Engineer: Which surface does this nanobody cover? The target is a bacterial VapC family toxin from a type II toxin-antitoxin system.

Target sequence: MIVLDTNVVSELMHAEPDVHVVSWLDAQQASTLCITAVTAAELFYGVERMASGKRRMRIASAIADMLEFDFADRVLPFDVSSSLEYGRIVGQREQLGHRIGMADAMIAATALSTGASLFATRNTKDFTDTDLRLVNPWISA

Starting nanobody: EVQLVESGGGLVQAGESLRLSCAASGSNYEFRGMGWYRQPPGKQREGVAAIIPRGEINYAESVKGRFAISKANAKNTVYLQMNSLRPEDTAVYYCKVEILFRGYWGQGTQVTVSS

Here is the predicted structure of the unmutated complex.
């Protein structure tokens, strides 16, 4: 199971997505890819910040379709198990002097509590010391 | 790697029928959308028929009532039944499938309709 960070998913929504990210995603089995409910929330928040118009509506519809069809039963909730991991991650990183944002910590905690084998993100340094195995699709071969 | 294999094109006379098929391989992803496009000689590629993610089917006005798009989900295959063919339907026909916001195109298959 591979959990995708928000920046990986949002890259696919660009007009010309990074070819390394696209190639990396195309090499994966669809059944192994998951996102978190926090990522879904961040994507919809990004849409709400866009100017009203046809582009905003197309992007919102694309996100809804992705959640319904591409990631149907693979949008992972933040639950009690994730809450326990959240406390550990934030506590450990604060002891090391490594601040982590709430959304990032919730995403990481969800990935850990569900037993993710790999966590894909552009910002691997933001997730050090979380016990996650990290990959950066922008620079992975 | 996603690959699309098109088949069913050829030369036919006006009024006859053809059935195009497009099989996708190299991914376990479910298709969000699938459709057929065509490029008539010397013209831009144009949409012909599409199935969108919620199952709605859209046709170009010029083919309504003559063409029918369908899919076989178990085989990752999309079909285009083309009835009552006309010389103006002559084109290279391309299938397109969408997975994870990405569009994938077939190599195209030639359909030629003689009068």
């Amino acid at each position: 199971m591979i959990v995708l960070d928000t920046n990986v998913v949002s890259e696919l929504m660009h007009a010309e997505p990074d070819v390394h990210v696209v190639s990396w995603l195309d090499a994966q089995q669809a059944s192994t890819l998951c996102i978190t409910a926090v990522t879904a929330a961040e994507l919809f928040y990004g849409v709400e910040r866009m100017a009203s118009g046809k582009r905003r509506m197309r992007i919102a519809s694309a996100i809804a379709d992705m959640l319904e069809f591409d990631f149907a039963d693979r949008v992972l909730p933040f639950d009690v198990s994730s809450s326990l991991e959240y406390g550990r991650i934030v506590g450990q990183r604060e002891q090391l002097g490594h601040r982590i944002g709430m959304a990032d910590a919730m995403i990481a905690a969800t990935a850990l509590s569900t037993g993710a084998s790999l966590f894909a993100t552009r910002n691997t340094k933001d997730f050090t010391d979380t016990d996650l195995r990290l990959v950066n699709p922008w620079i992975s071969a | 790697e996603v690959q699309l294999v098109e088949s069913g094109g050829g030369l036919v006379q006006a009024g006859e029928s053809l059935r195009l098929s497009c099989a996708a391989s190299g991914s376990n992803y479910e298709f969000r959308g699938m459709g057929w496009y065509r490029q008539p000689p010397g013209k831009q590629r144009e949409g012909v028929a599409a199935i969108i993610p919620r199952g709605e089917i859209n046709y170009a006005e010029s083919v309504k009532g003559r063409f029918a798009i369908s899919k076989a989900n178990a085989k990752n295959t999309v079909y285009l039944q083309m009835n009552s063919l006309r010389p103006e339907d002559t084109a290279v026909y391309y299938c397109k499938v969408e997975i994870l916001f990405r569009g994938y195109w077939g190599q195209g298959t030639q359909v030629t309709v003689s009068s």

Analyst: The site spans helices and adjoining loops, mixing hydrophobic and charged side chains, though the starting nanobody has no reliable placement. Every structure and outcome here comes from computation, with no assay behind it. Numbering is sequential along each chain, not by antibody convention.

Engineer: What's the verdict on L100N+Y104Q, in CDR3?

Analyst: Unfavourable, with weaker predicted binding. Two large side chains become more polar, but neither version docks reliably, so contacts can't explain the decline.

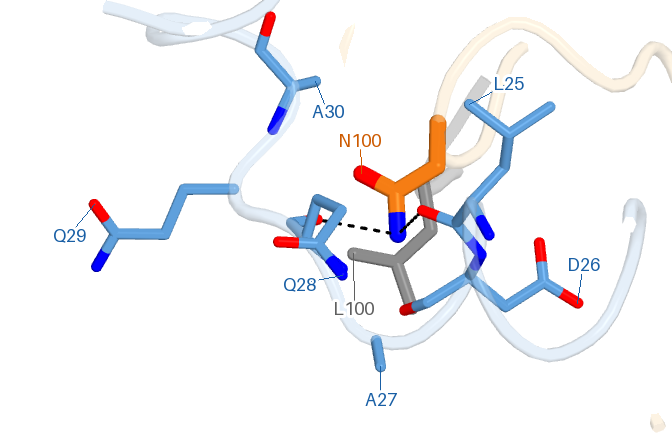
L100N near target Leu25 to Ala30, with the old binder laid onto the new pose; old side chains are gray, new ones orange and target residues blue. Throughout, dashed lines are the polar contacts of just the one model drawn; only those that persist from model to model count as bonds in the text.

Engineer: Is L100K+F101W tighter, looser or the same?

Analyst: Looser, as predicted against the starting sequence. CDR3 gains a charge and a bigger ring, and the placement remains uncertain.

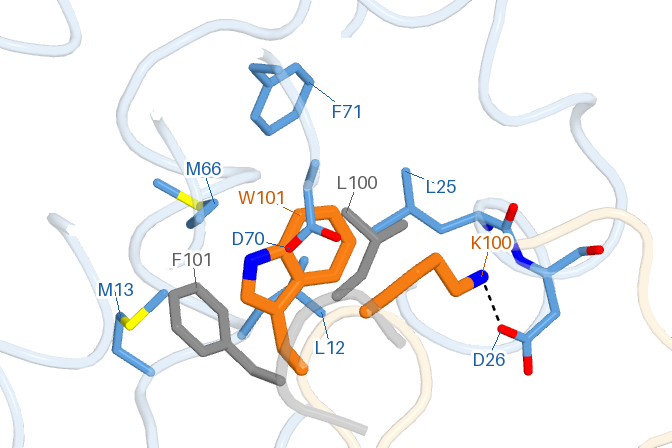
L100K+F101W near target Leu12, Met13, Met66 and Asp70.

Engineer: Does binding rise after P53N+L100F?

Analyst: Yes, predicted binding rises, and this becomes the parent sequence. A defined pose emerges, with CDR2's Asn53 against target Phe69. Binder Phe100 nestles among target Ala30, Leu33, Asp70 and Phe71, and its backbone hydrogen-bonds to Asp70. A ring plausibly suits that largely hydrophobic patch, though either mutation could be responsible.

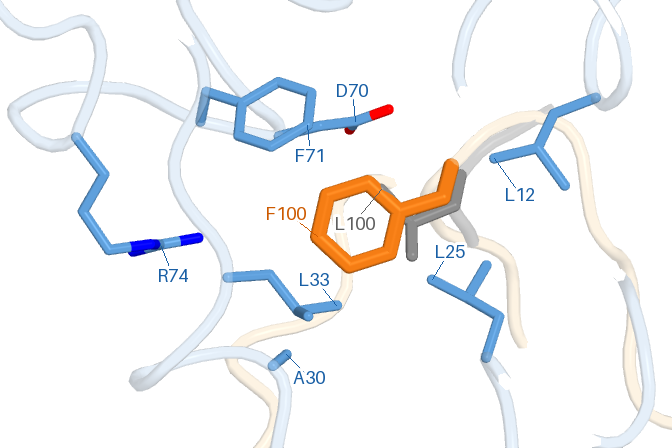
L100F among target Ala30, Leu33, Asp70 and Phe71.

Engineer: What does R54L+F101Y+Y104I do to binding?

Analyst: Nothing notable; predicted binding holds steady, and the parent sequence stays. Binder Leu54 loses arginine's hydrogen bond to the target Phe69 backbone, and Ile104 lets go of target Asp26. Binder Tyr101 keeps target Met13 and Ala62 but drops Leu12 and Met66. A new salt bridge from binder Arg102 to Asp26 may compensate.

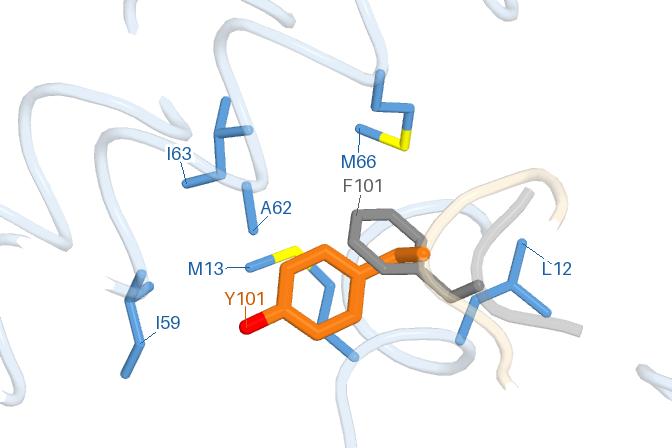
F101Y beside target Leu12, Met13, Ala62 and Met66.

Engineer: What consequence does Y29F+N53V+F100K have?

Analyst: Predicted binding becomes much weaker, with no dependable pose. CDR1's Tyr29, which hydrogen-bonded to the target Gln28 backbone, loses its hydroxyl, and the Asn53 side chain beside target Phe69 is replaced. Lysine in Phe100's hydrophobic patch is a likely cost, but it isn't isolated.

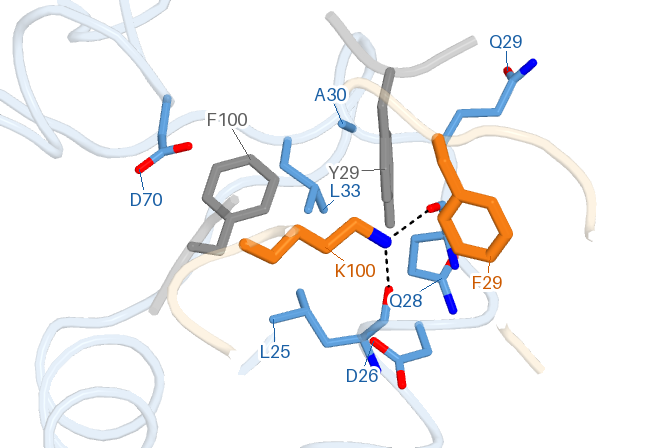
Y29F+F100K near target Gln28, Ala30, Leu33 and Asp70.

Engineer: What's the verdict on F101V+Y104R?

Analyst: Unfavourable: predicted binding weakens and the placement turns uncertain. Binder Phe101 lay against target Leu12, Met13, Ala62 and Met66, which valine may be too short to span. Binder Tyr104, hydrogen-bonded to target Asp26, goes too.

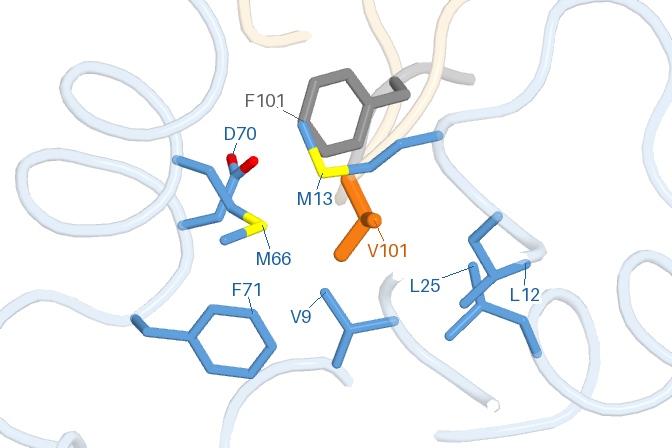
F101V near target Leu12, Met13 and Met66.

Engineer: Tighter, looser or the same for F100V+F101D+R102E?

Analyst: Much looser in the prediction, without a settled pose. Both CDR3 rings disappear, as does the Arg102 side chain that touched target Val22. The new acids probably suit neither the hydrophobic surface nor the target's nearby aspartates.

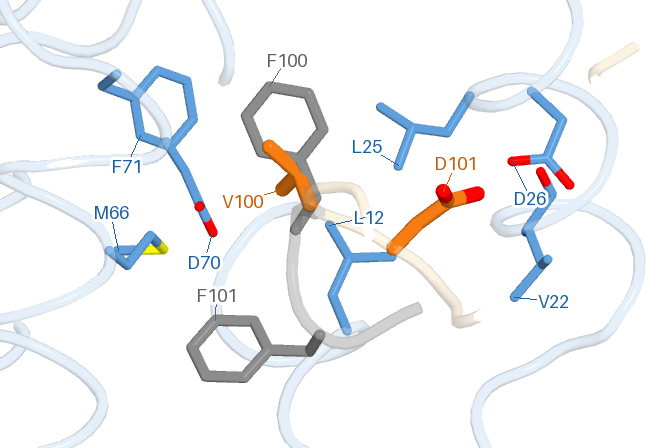
F100V+F101D laid onto the earlier pose, near target Leu12, Met66, Asp70 and Phe71.

Engineer: Does binding rise with R32Y+R54K?

Analyst: No, predicted binding falls sharply, and docking becomes unreliable. CDR1's Arg32 formed salt bridges with target Asp65 and Asp70, which tyrosine cannot make. Binder Lys54 preserves arginine's charge, so position 32 is the likelier cause.

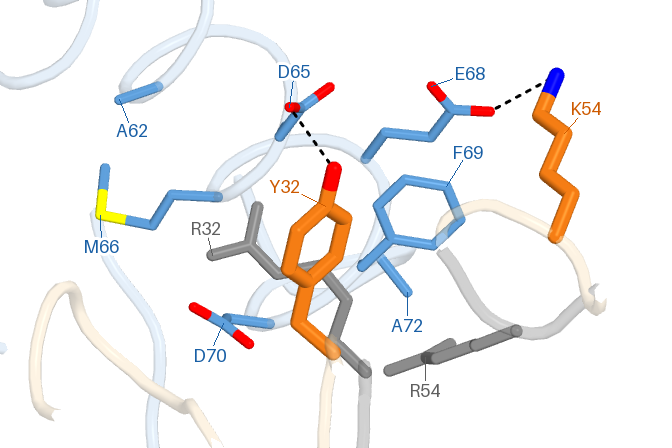
R32Y+R54K near target Asp65, Phe69 and Asp70.

Engineer: What does E30D+G103S do?

Analyst: It strengthens predicted binding and becomes the parent sequence. Neither position, in CDR1 or CDR3, holds a steady target contact before or after. However, binder Asn28 now meets target Gln29, and Tyr29 gains hydrogen bonds to target Asp26. The effect may be indirect, through loop shape.

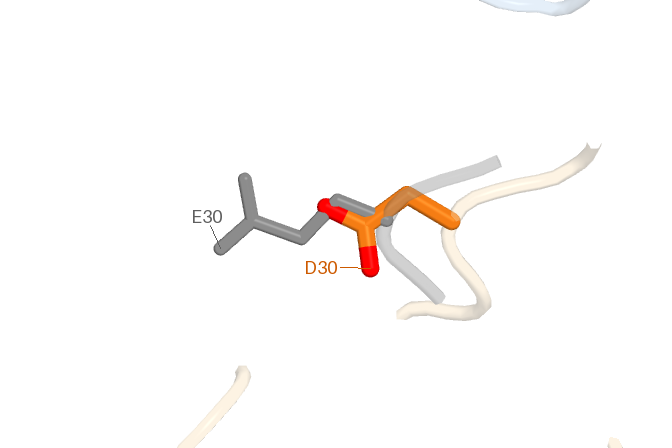
E30D, with no target residue close enough to draw.

Engineer: What follows from N28L+G33S+R54K?

Analyst: Predicted binding becomes much stronger, and all three carry forward into the parent sequence. Binder Leu28 trades target Gln29 for Asp26 and Ala30, and makes a backbone-to-backbone hydrogen bond with target Gln28. Binder Lys54 retains the bond to the Phe69 backbone, Ser33 has no steady contact, and Tyr29 gives up its bonds to target Leu25 and Asp26. A better-seated CDR1 is a plausible explanation, although Leu28's share isn't separable.

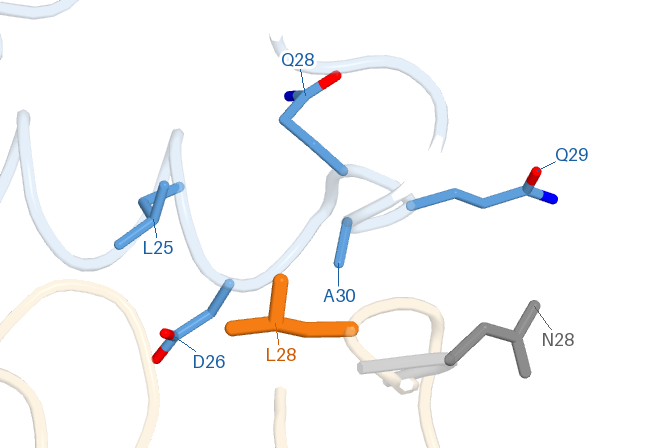
N28L beside target Asp26, Gln28, Gln29 and Ala30.

Engineer: What's the verdict on S27N+N53Y+R102E?

Analyst: Strongly unfavourable for predicted binding, with no trustworthy pose. Binder Ser27 hydrogen-bonded to the target Ala27 backbone, and Asn53 touched Phe69. Larger replacements may crowd those spots, while binder Glu102 could repel target Asp26.

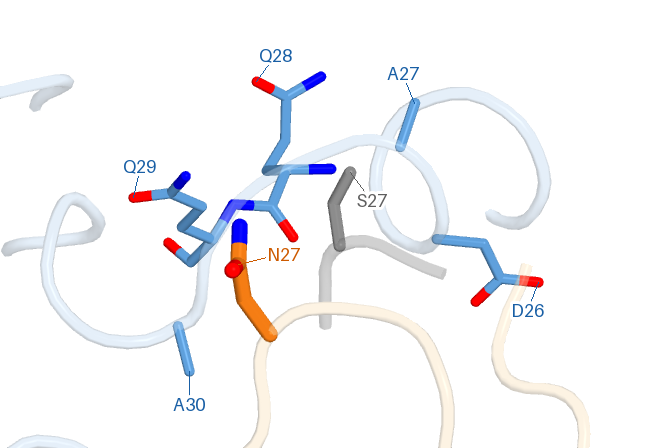
S27N laid onto the earlier pose, near target Ala27 and Gln28.

Engineer: Is L28Y+R32V+Y104H tighter, looser or the same?

Analyst: Far looser by prediction, and the pose is unresolved. Binder Val32 cannot replace arginine's salt bridge to target Asp70. The mutations also alter Leu28 and Tyr104, both against target Asp26, so the blame can't be divided.

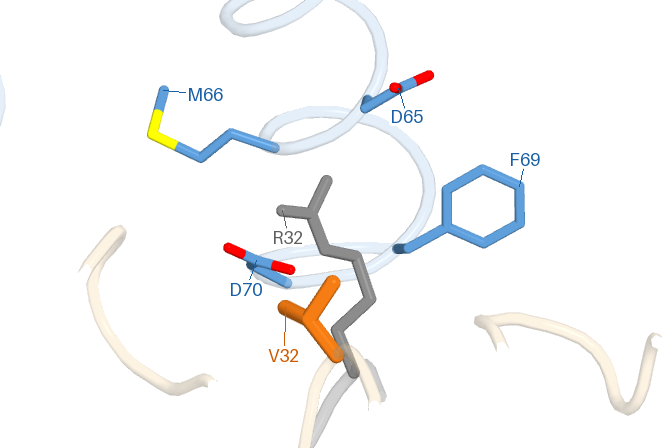
R32V laid onto the earlier pose, near target Asp65, Phe69 and Asp70.

Engineer: Does R32L+N53S+F101V raise binding?

Analyst: No, computed binding drops steeply, leaving no firm placement. The binder loses the charge that paired with target Asp70 and shortens side chains facing Phe69 and the Met13, Ala62 and Met66 patch. These losses may compound.

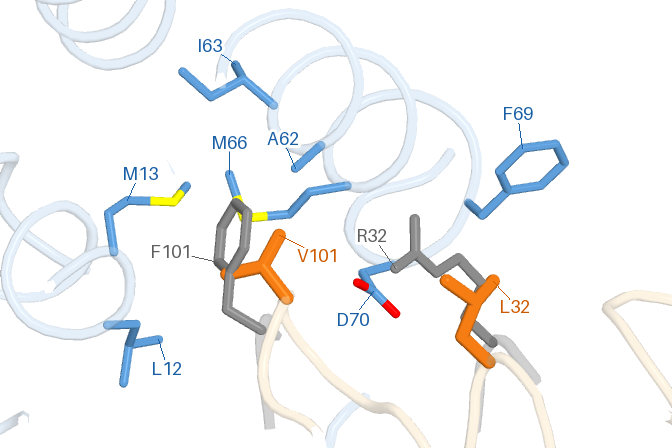
R32L+F101V near target Met13, Met66, Phe69 and Asp70.

Engineer: What does L28G+R32N do to binding?

Analyst: It weakens predicted binding, though a pose survives. Binder Asn32 hydrogen-bonds to target Asp70 and the Phe69 backbone, perhaps partly replacing the salt bridge. Binder Gly28 loses leucine's packing and shifts its backbone bond from target Gln28 to Ala30. Binder Tyr29 regains its bonds to Leu25 and Asp26, while Lys54 loses its bond to Phe69.

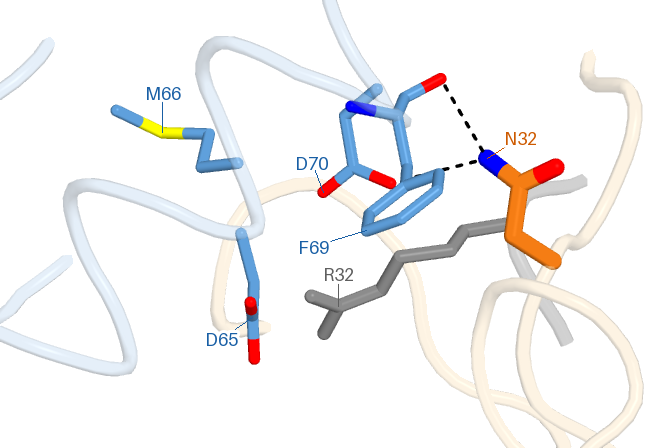
R32N beside target Phe69 and Asp70.

Engineer: What consequence does L28I+F100L have?

Analyst: Modelled binding becomes much weaker. Binder Ile28 only grazes the target and lacks leucine's backbone bond. Binder Leu100 keeps target Asp70 and Phe71 and gains Leu12, but leaves Leu25, Ala30 and Leu33. Other changes, including a salt bridge from binder Arg102 to Asp26, don't make up the difference. Both replacements are hydrophobic, so shape seems to matter.

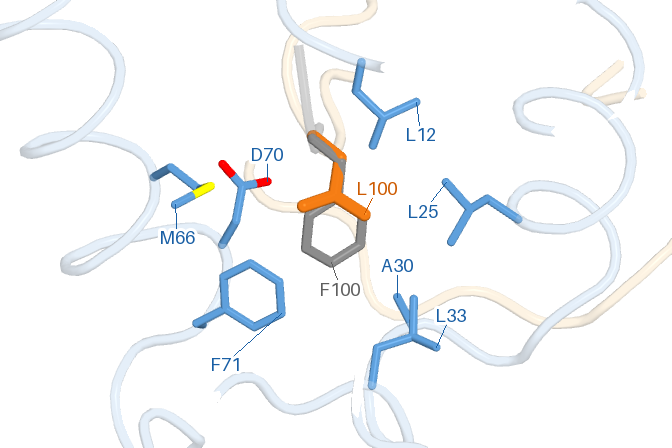
F100L among target Leu12, Leu25, Leu33, Asp70 and Phe71.

Engineer: What's the verdict on L28I+F100G?

Analyst: Very unfavourable, with far weaker predicted binding than the parent sequence. Binder Ile28 still allowed a pose alongside Leu100, but with Gly100 none is reliable. That suggests the patch around target Phe71 needs a side chain to fill it.

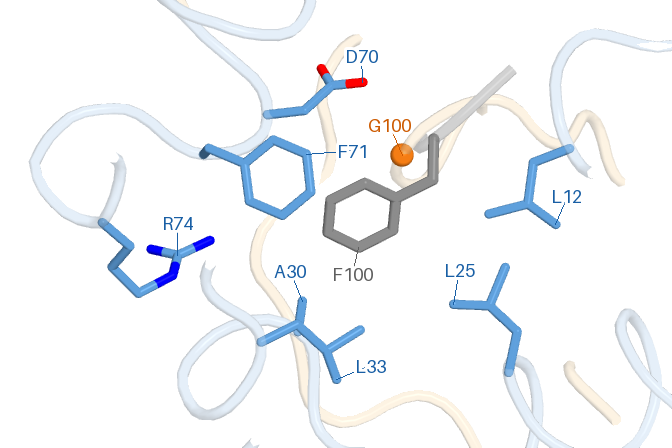
F100G laid onto the earlier pose, near target Leu25, Leu33 and Phe71.

Engineer: Tighter, looser or the same for Y29W+F101P+Y104D?

Analyst: Predicted to be much looser, with an uncertain placement. Binder Tyr29 only brushed target Ala30, so contacts say little about tryptophan there. Binder Pro101 removes the ring against target Met13, Ala62 and Met66 and may distort CDR3, while Asp104 could repel target Asp26.

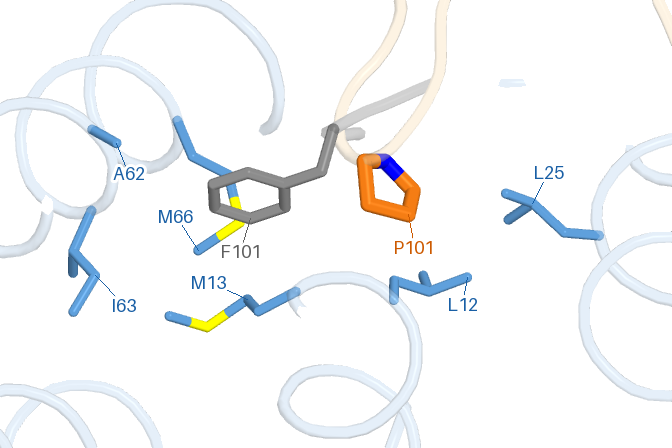
F101P laid onto the earlier pose, near target Met13, Ala62 and Met66.

Engineer: Which design is best overall?

Analyst: The one combining P53N+L100F, E30D+G103S and N28L+G33S+R54K. Its predicted binding is far stronger than the start's, with moderate confidence in the interface.

Final sequence: EVQLVESGGGLVQAGESLRLSCAASGSLYDFRSMGWYRQPPGKQREGVAAIINKGEINYAESVKGRFAISKANAKNTVYLQMNSLRPEDTAVYYCKVEIFFRSYWGQGTQVTVSS

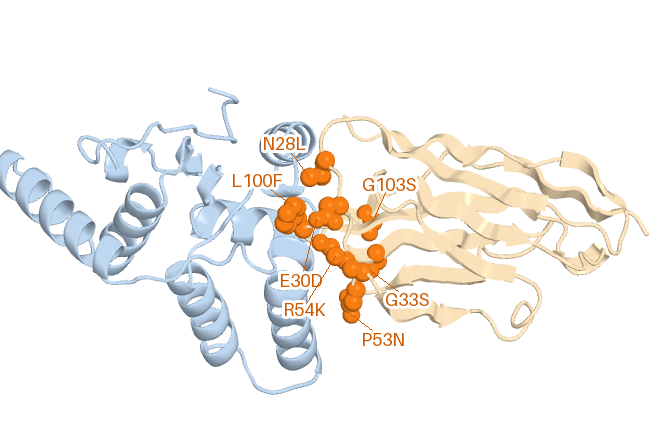
The final complex, with the target pale blue, the binder pale orange and side chains that differ from the start as orange spheres.

Engineer: So what does this target want from a binder?

Analyst: The predictions favor two aromatic side chains in CDR3: Phe100 against target Leu25, Ala30, Leu33 and Phe71, and Phe101 against Met13, Ala62 and Met66. In CDR1, they favor Arg32 pairing with target Asp70, and Ser27 and Leu28 bonding to the backbone of target Ala27 and Gln28. Binder Asn53 and a basic residue at 54 cover target Phe69, while Tyr104 hydrogen-bonds to Asp26. Positions 54 and 104 look more forgiving, as does tyrosine at 101.

The predictions argue against small or charged residues at binder positions 100 and 101, losing the charge at 32, replacing Leu28, and acids at 102 or 104. Since the mutations come in groups, these preferences for individual positions remain inferences.